Client: The target is the Asp23/Gls24 family envelope stress response protein from Rothia kristinae.

Target sequence: MIASSTAAAPQGQAPTSLIHRIAEVLDADPDVVRREPTLAQFVTSLRRGQARERVDGLRVSETDAGVRVYAEITVRRERSLLEIHRRLRDAVEAAVLEQTGRAPALLDLTILGTE

Starting binder: MSDAERRRLVFRPDPDDPESEREAEAAIQAVVQGRGLPVPRAEVEVLDENGEPVVREVDPSEVDVSRYRPLIKTDDGGRQVVYFDLLDDA

In silico complex, binder last:
């Protein structure tokens, strides 16, 4: 039931942390096989009981110039990688804009492999 | 030696130029699959004496694609840039 995705945030209407939102965007795409564990960030999670959480395949930092996003993923081989990358770039940019009011200062989305 | 470490192949697919998109896609697939670059020309980005990136043309047949990984980025104008970076030392 996809409609329950708004309830994934710990406080219902409370904003989802930016890195978790970006992870959701990437994971929802049917051509993303996985986010790669060679890149990771530890965050404080508001979800039930967890003080720290490892988020694979992402590093998100905030600067005065804006948000910087690094992402490393593996995608399905049978589709155009440029189309996959474009779709994901647009989706991540939209999520950053929605959460912060600004486009990211840097978005470095890397496709490390295909399957 | 350090030149090679800062080198990256560069392709700039342009949605207004379908051949540029096909060439970039073919190059990505070649690198991912470990095959030779199927393009008529290739460009590398290197840093000049001031640390600024400049582009130089190279012969695609002399590129050892097994040493590269694809990196697809968005530039300041929202356009895709495809880099192939040298793999880290193993």

Consultant: All structures and binding outcomes here are computed predictions, and none is measured in an assay.

Client: The first design is Leu71Ile + Thr74Asn. On a binder strand, Leu71 rests against the target's Thr110, while Thr74 only grazes His85, Arg89 and Leu107. Is binding stronger or weaker?

Consultant: Stronger, as predicted by the model, so this becomes the reference, the design that further swaps build on. Ile71 meets the target's Leu112. Asn74 hydrogen-bonds through its backbone to target Asp108 and through its side chain to the backbone of Leu109. These bonds plausibly secure the strand, though neither swap is tested alone.

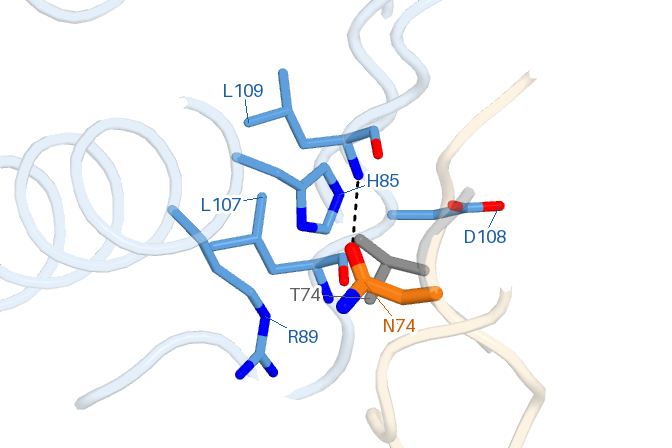
Thr74Asn near target His85, Asp108 and Leu109, with the old binder overlaid on the new pose, the old side chain gray, the new one orange and target residues blue. Each close-up shows one of several predicted models, with close polar atoms joined by dashes; a bond that most other predictions lack is treated as absent in the text.

Client: Val32, on the binder's helix, just brushes target Arg77. Could Val32Leu weaken the interaction?

Consultant: Unlikely; it is predicted to strengthen it, and Leu32 joins the reference. It lies against Arg77 and hydrogen-bonds to it through its own backbone. The longer side chain probably reaches this target loop more easily.

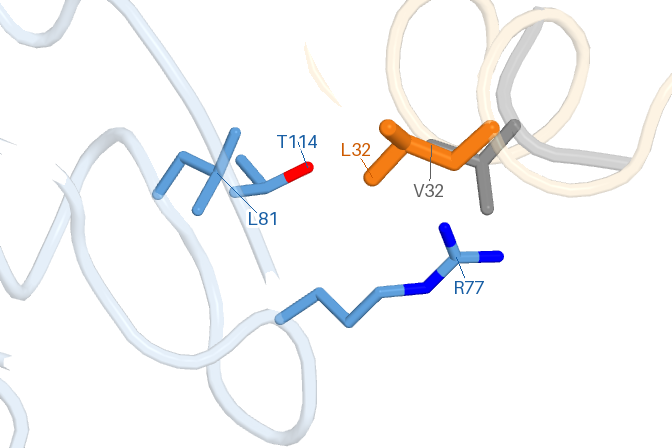
Val32Leu beside target Arg77, Leu81 and Thr114.

Client: Binder Ile71 touches target Leu112. Ile72 nestles among the target's Leu81, Leu82, His85 and Ile111, pairing backbones with Ile111. Is Ile71Val + Ile72Val a good or bad idea?

Consultant: Neither, really. Predicted binding holds steady, and the reference stays. The valines keep everything except the Leu82 contact, presumably because they are also branched, nonpolar and suited to strands.

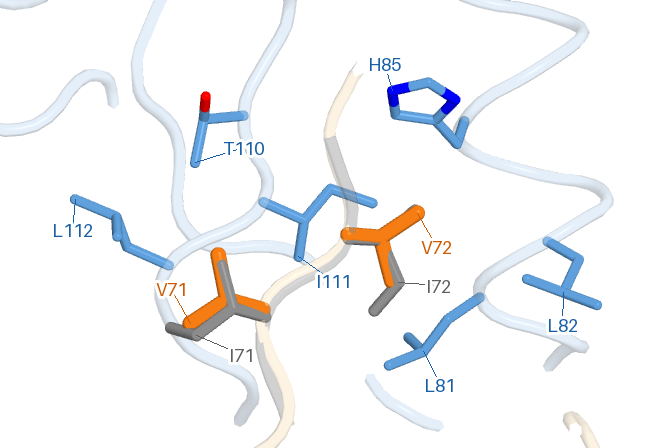
Ile71Val + Ile72Val with target Leu81, Leu82, His85, Ile111 and Leu112.

Client: Glu21, on the binder's helix, forms a salt bridge with target Arg86. Does Glu21Val + Ile72Val leave affinity intact?

Consultant: Yes, computed affinity is about the same, so the reference stands. Val21 only skims target Leu82, while Val72 keeps the isoleucine's partners. Binder Glu25 shifts its packing from target Ser80 to Leu82. The salt bridge seems dispensable in this setting.

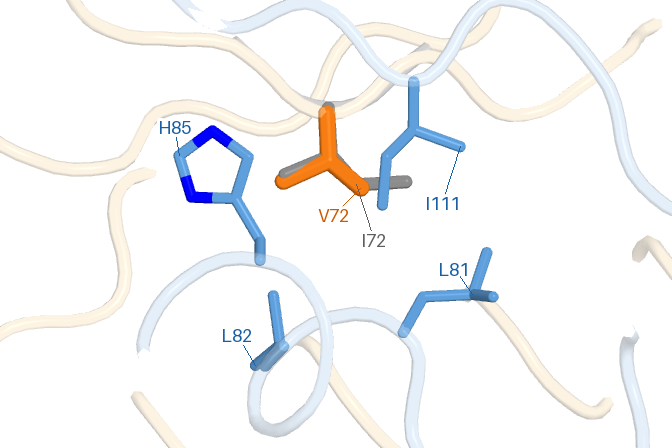
Ile72Val among target Leu81, Leu82, His85 and Ile111.

Client: On that helix, Glu25 hydrogen-bonds to target Ser80, and Gln29 has no lasting target contact. With Glu25Asp + Gln29Phe + Ile72Val, is binding tightened or loosened?

Consultant: Seemingly neither, in the prediction, and the swaps are dropped. The shorter Asp25 keeps the hydrogen bond, and Phe29 leans on target Arg79 and Ser80. Binder Ile71 and Val72 lose target Leu112 and Leu82 respectively, so gains and losses may cancel.

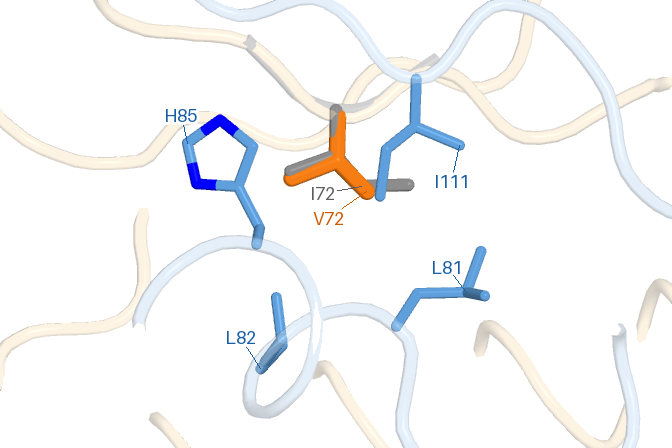
The Ile72Val swap facing target Leu81, Leu82, His85 and Ile111.

Client: What about Ile72Val alone, in that largely nonpolar target patch: stronger or weaker?

Consultant: Neither; modelled binding is about equal, and the reference is unchanged. Val72 gives up target Leu82 but retains Leu81, His85 and the backbone pairing with Ile111. Isoleucine's extra carbon apparently adds little.

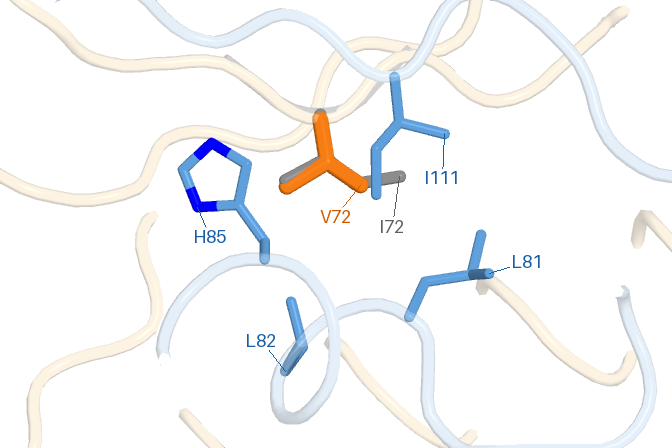
Ile72Val against target Leu81, Leu82, His85 and Ile111.

Client: Binder Ile71 touches target Leu112, and Lys73 forms a salt bridge with Asp108 while resting on Thr110. Phe84, on another binder strand, has no stable target partner. Could Ile71Arg + Lys73Arg + Phe84Val weaken the interaction?

Consultant: Yes, it is predicted to weaken it greatly. Arg71 bridges to target Glu72 and Asp108, Arg73 touches Asp108 without a salt bridge, and Val84 stays out of contact. Binder Ile72 now pairs with target Leu109 instead of Ile111, and Leu32 leaves Arg77. The new charges may pull the strand out of register, though no single swap can be blamed.

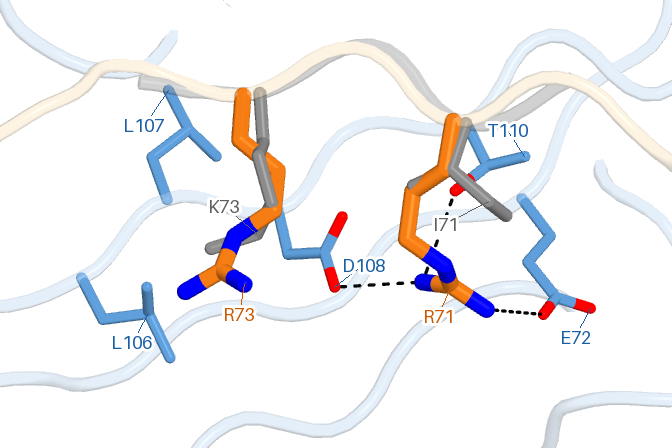
Ile71Arg + Lys73Arg near target Glu72, Asp108 and Thr110, with the old binder overlaid on the new pose.

Client: Binder Gln80 hydrogen-bonds to the target's His85, Arg86 and Leu82 backbone, while Ile71 and Ile72 make their nonpolar contacts. Ile71Ser + Ile72Asn + Gln80Glu: good idea or bad?

Consultant: Bad idea, by the prediction; binding drops sharply. Ser71 bonds to target Asp108, Asn72 to His85, and Glu80 forms a salt bridge with Arg86. The backbone pairing again slips to target Leu109. The polar contacts probably cannot replace the lost hydrophobic packing.

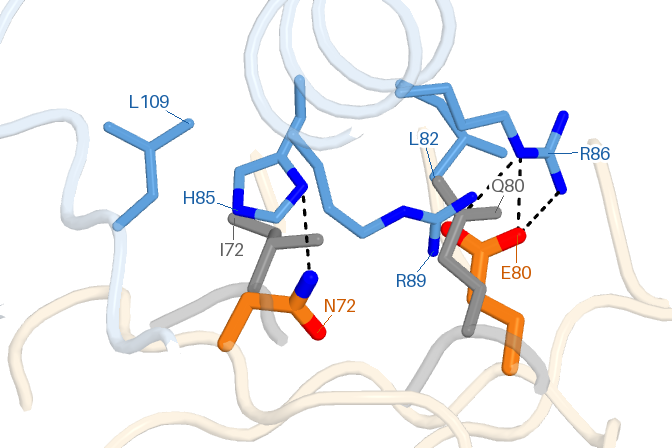
Ile72Asn + Gln80Glu near target His85, Arg86 and Leu109, with the old binder overlaid on the new pose.

Client: Lys73Tyr replaces the binder lysine that meets target Asp108 and Thr110. Is affinity left intact?

Consultant: No, predicted affinity falls steeply. The binder has no reliable placement, so its new contacts are unknown. A bulky, neutral ring cannot form the salt bridge, which likely explains the loss.

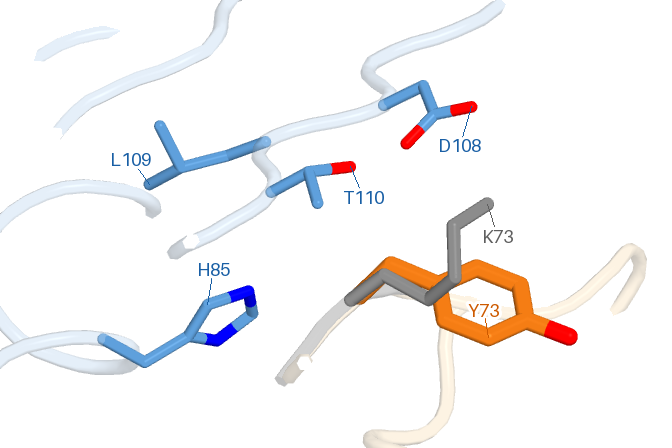
Lys73Tyr with target His85, Asp108, Leu109 and Thr110.

Client: Pro13, in a binder loop, touches target Leu82, while Lys73 and Asn74 hold the target strand around Asp108. Does Pro13Leu + Lys73Arg + Asn74Phe tighten or loosen binding?

Consultant: It loosens it greatly, by the look of the model. Leu13 and Arg73 preserve the old contacts, salt bridge included. Phe74 lies against target His85 and Arg89, without the bonds to Asp108 and Leu109. That loss is a plausible cause, though the swap is not isolated.

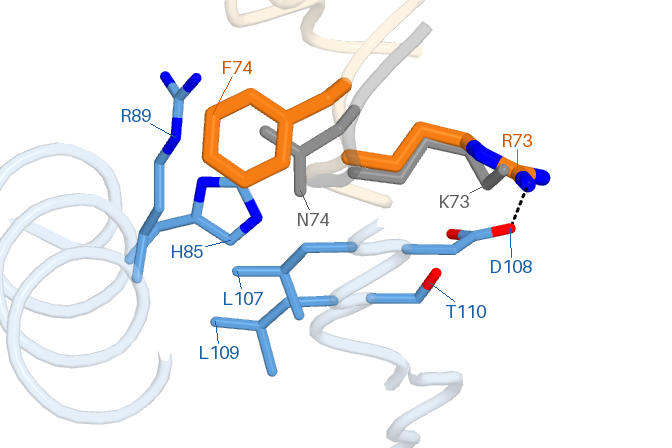
Lys73Arg + Asn74Phe beside target His85, Arg89, Asp108 and Thr110.

Client: Pro70, on the binder's pairing strand, hardly reaches target Ile111 and Leu112. Is Pro70Phe stronger or weaker?

Consultant: Weaker, in the prediction. Phe70 reaches target Leu81, Gly113 and Thr114, but binder Ile28 loses Leu81, Ile72 loses its packing against Ile111, and Leu32 its bond to Arg77. The ring seems to displace useful neighbours.

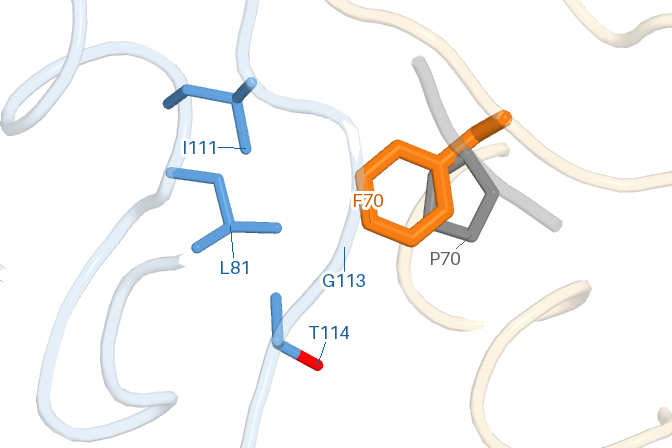
Pro70Phe among target Leu81, Ile111, Gly113 and Thr114.

Client: Could Pro13Leu + Lys73Arg + Gln80Arg weaken the interaction? Binder Pro13 and Gln80 meet the target helix around Leu82, and Lys73 holds Asp108.

Consultant: Yes, severe weakening is expected, and no trustworthy pose emerges to explain it. Arg80 might be repelled by the target's Arg86 and Arg89, but the other two swaps also appear together in an earlier large loss.

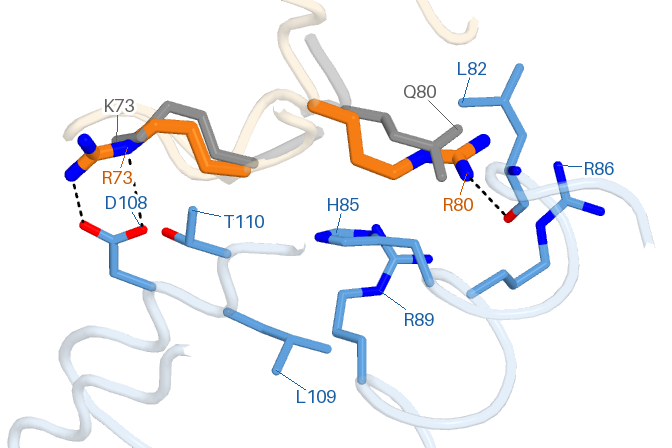
Lys73Arg + Gln80Arg with target His85, Arg86, Arg89 and Asp108.

Client: Ile71Val + Ile72Val + Phe84Leu trims the binder residues touching target Leu112 and Ile111, plus one with no settled contact. Good idea or bad?

Consultant: Good idea; predicted affinity rises, and this becomes the reference. The valines behave as before, and binder Pro15 gains contact with target Arg86. Since the valine pair alone is neutral, Leu84 appears to make the difference. It has no lasting target contact to explain that, but may adjust the binder's own packing.

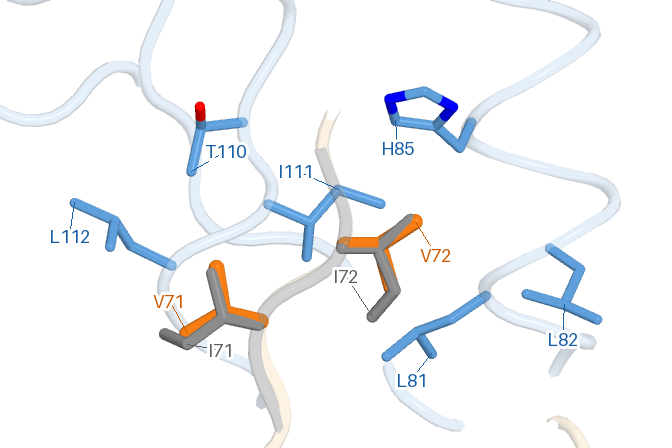
Ile71Val + Ile72Val facing target Leu81, His85, Ile111 and Leu112.

Client: Binder Leu32 now touches target Thr114 as well as Arg77, and Val71 touches Leu112. Does Leu32Val + Val71Phe preserve affinity?

Consultant: No, computed affinity drops. Phe71 still meets Leu112, while Val32 touches Arg77 but loses the hydrogen bond and Thr114. This fits the earlier preference for leucine's reach, although the ring may contribute.

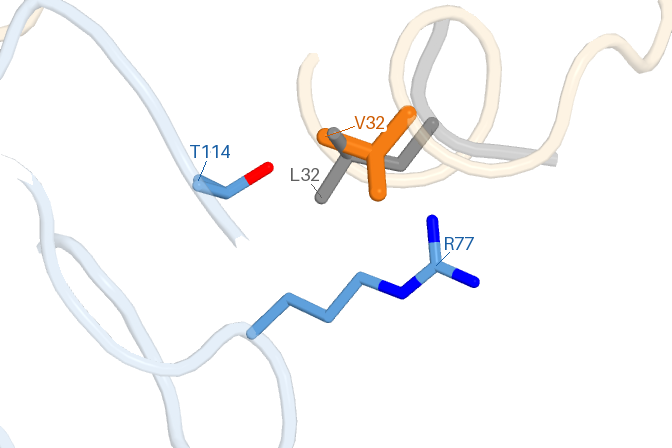
Leu32Val beside target Arg77 and Thr114.

Client: On the binder's helix, Glu21 bridges to target Arg86, while Glu23 and Gln29 lack steady target partners. With Glu21Val + Glu23Asp + Gln29Phe, is binding tightened or loosened?

Consultant: Loosened, according to the model. Val21 grazes target Leu82, Asp23 and Phe29 find no partner, and Arg86 loses both the salt bridge and binder Pro15. Glu21Val and Gln29Phe each appear in neutral designs, so aspartate's poor fit in helices, or the combination, may be responsible.

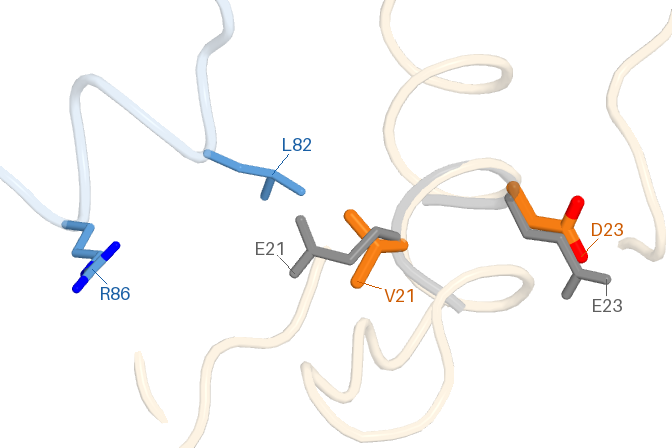
Glu21Val + Glu23Asp with target Leu82 and Arg86.

Client: Binder Pro13 rests on target Leu82, and Lys73 on Asp108 and Thr110. Which word fits Pro13Leu + Lys73Tyr, stronger or weaker?

Consultant: Weaker, by a large predicted margin. Leu13 keeps Leu82, but Tyr73 merely touches Asp108, and binder Leu32 and Val71 lose their packing against target Arg77 and Leu112. The missing charge is again the likely problem.

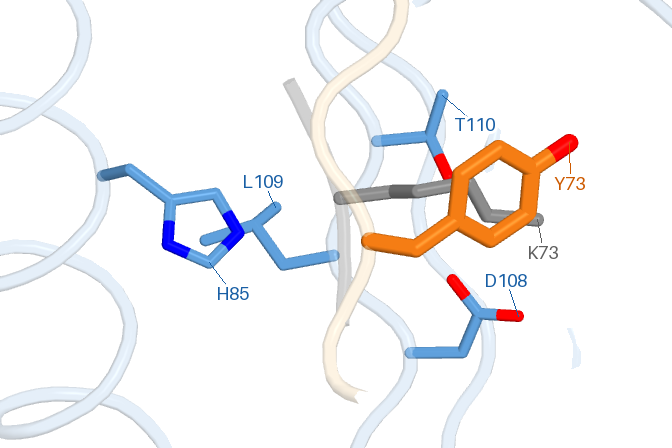
Lys73Tyr near target Asp108, Leu109 and Thr110.

Client: Could Leu32Ala + Lys73Tyr weaken things? These binder positions hold target Arg77 and Asp108, respectively.

Consultant: Yes, modelled binding is far weaker. Ala32 and Tyr73 only brush the target, and binder Asn74 also lets go of Asp108. Two anchors seem to fail together, although Lys73Tyr is already very costly alone.

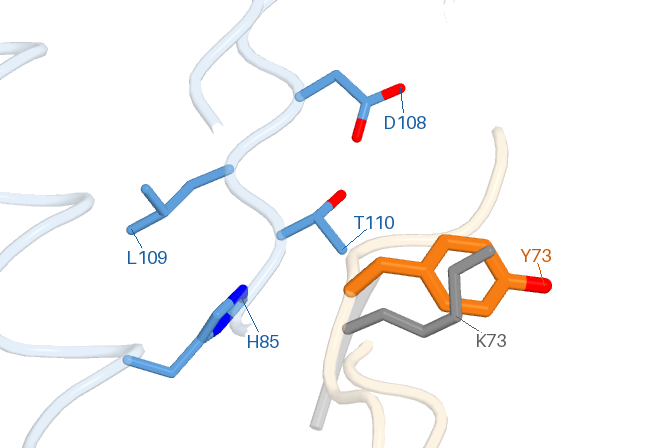
Lys73Tyr alongside target His85, Asp108 and Thr110.

Client: Pro15, in a binder loop, sits against target Arg86. Is Pro15Gln a good or bad idea?

Consultant: Neither, really. Expected binding holds steady, and the reference keeps proline. Gln15 also lies against Arg86, suggesting that this contact does not need the ring.

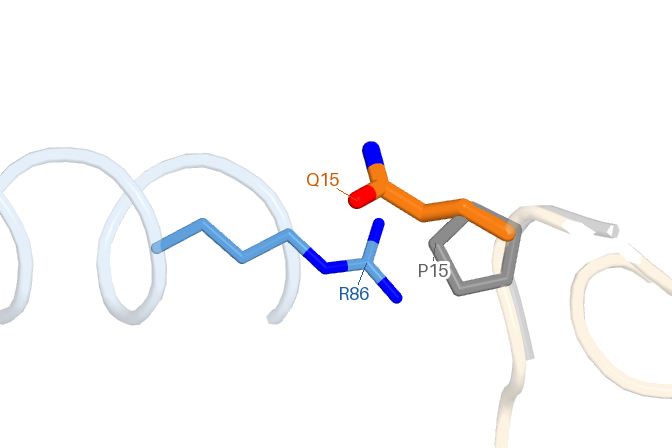
Pro15Gln beside target Arg86.

Client: Which design is best overall?

Consultant: The one carrying Val32Leu + Leu71Val + Ile72Val + Thr74Asn + Phe84Leu. It is predicted to bind far better than the start, with a confidently modelled interface.

Final binder: MSDAERRRLVFRPDPDDPESEREAEAAIQAVLQGRGLPVPRAEVEVLDENGEPVVREVDPSEVDVSRYRPVVKNDDGGRQVVYLDLLDDA

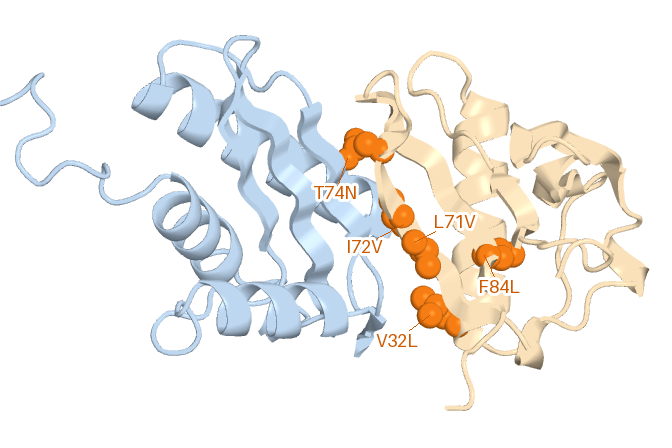
The final complex, with the target pale blue, the binder pale orange and side chains that differ from the start as orange spheres.

Client: So what does this target want from a binder?

Consultant: The predictions favor a binder strand held in register against the target's strand. That means valine or isoleucine at binder positions 71 and 72, the first against target Leu112 and the second among Leu81, His85 and Ile111. They favor Lys73 for the salt bridge to target Asp108, and Asn74 for hydrogen bonds to Asp108 and Leu109.

Around that strand, the preferred binder has Leu32 reaching target Arg77, nonpolar Ile28 covering Leu81 and Leu82, and neutral Gln80 bonding to the target helix. Leu84 seems to help indirectly, while binder positions 15 and 25 tolerate the swaps tried.

The predictions argue most directly against tyrosine at 73, phenylalanine at 70 and a shorter side chain at 32. Polar residues at 71 and 72, arginine at 73, phenylalanine at 74, leucine at 13 and either charge at 80 also look risky, though they appear only in combinations. Added contacts are not expected to help when they shift the strand or dislodge existing ones.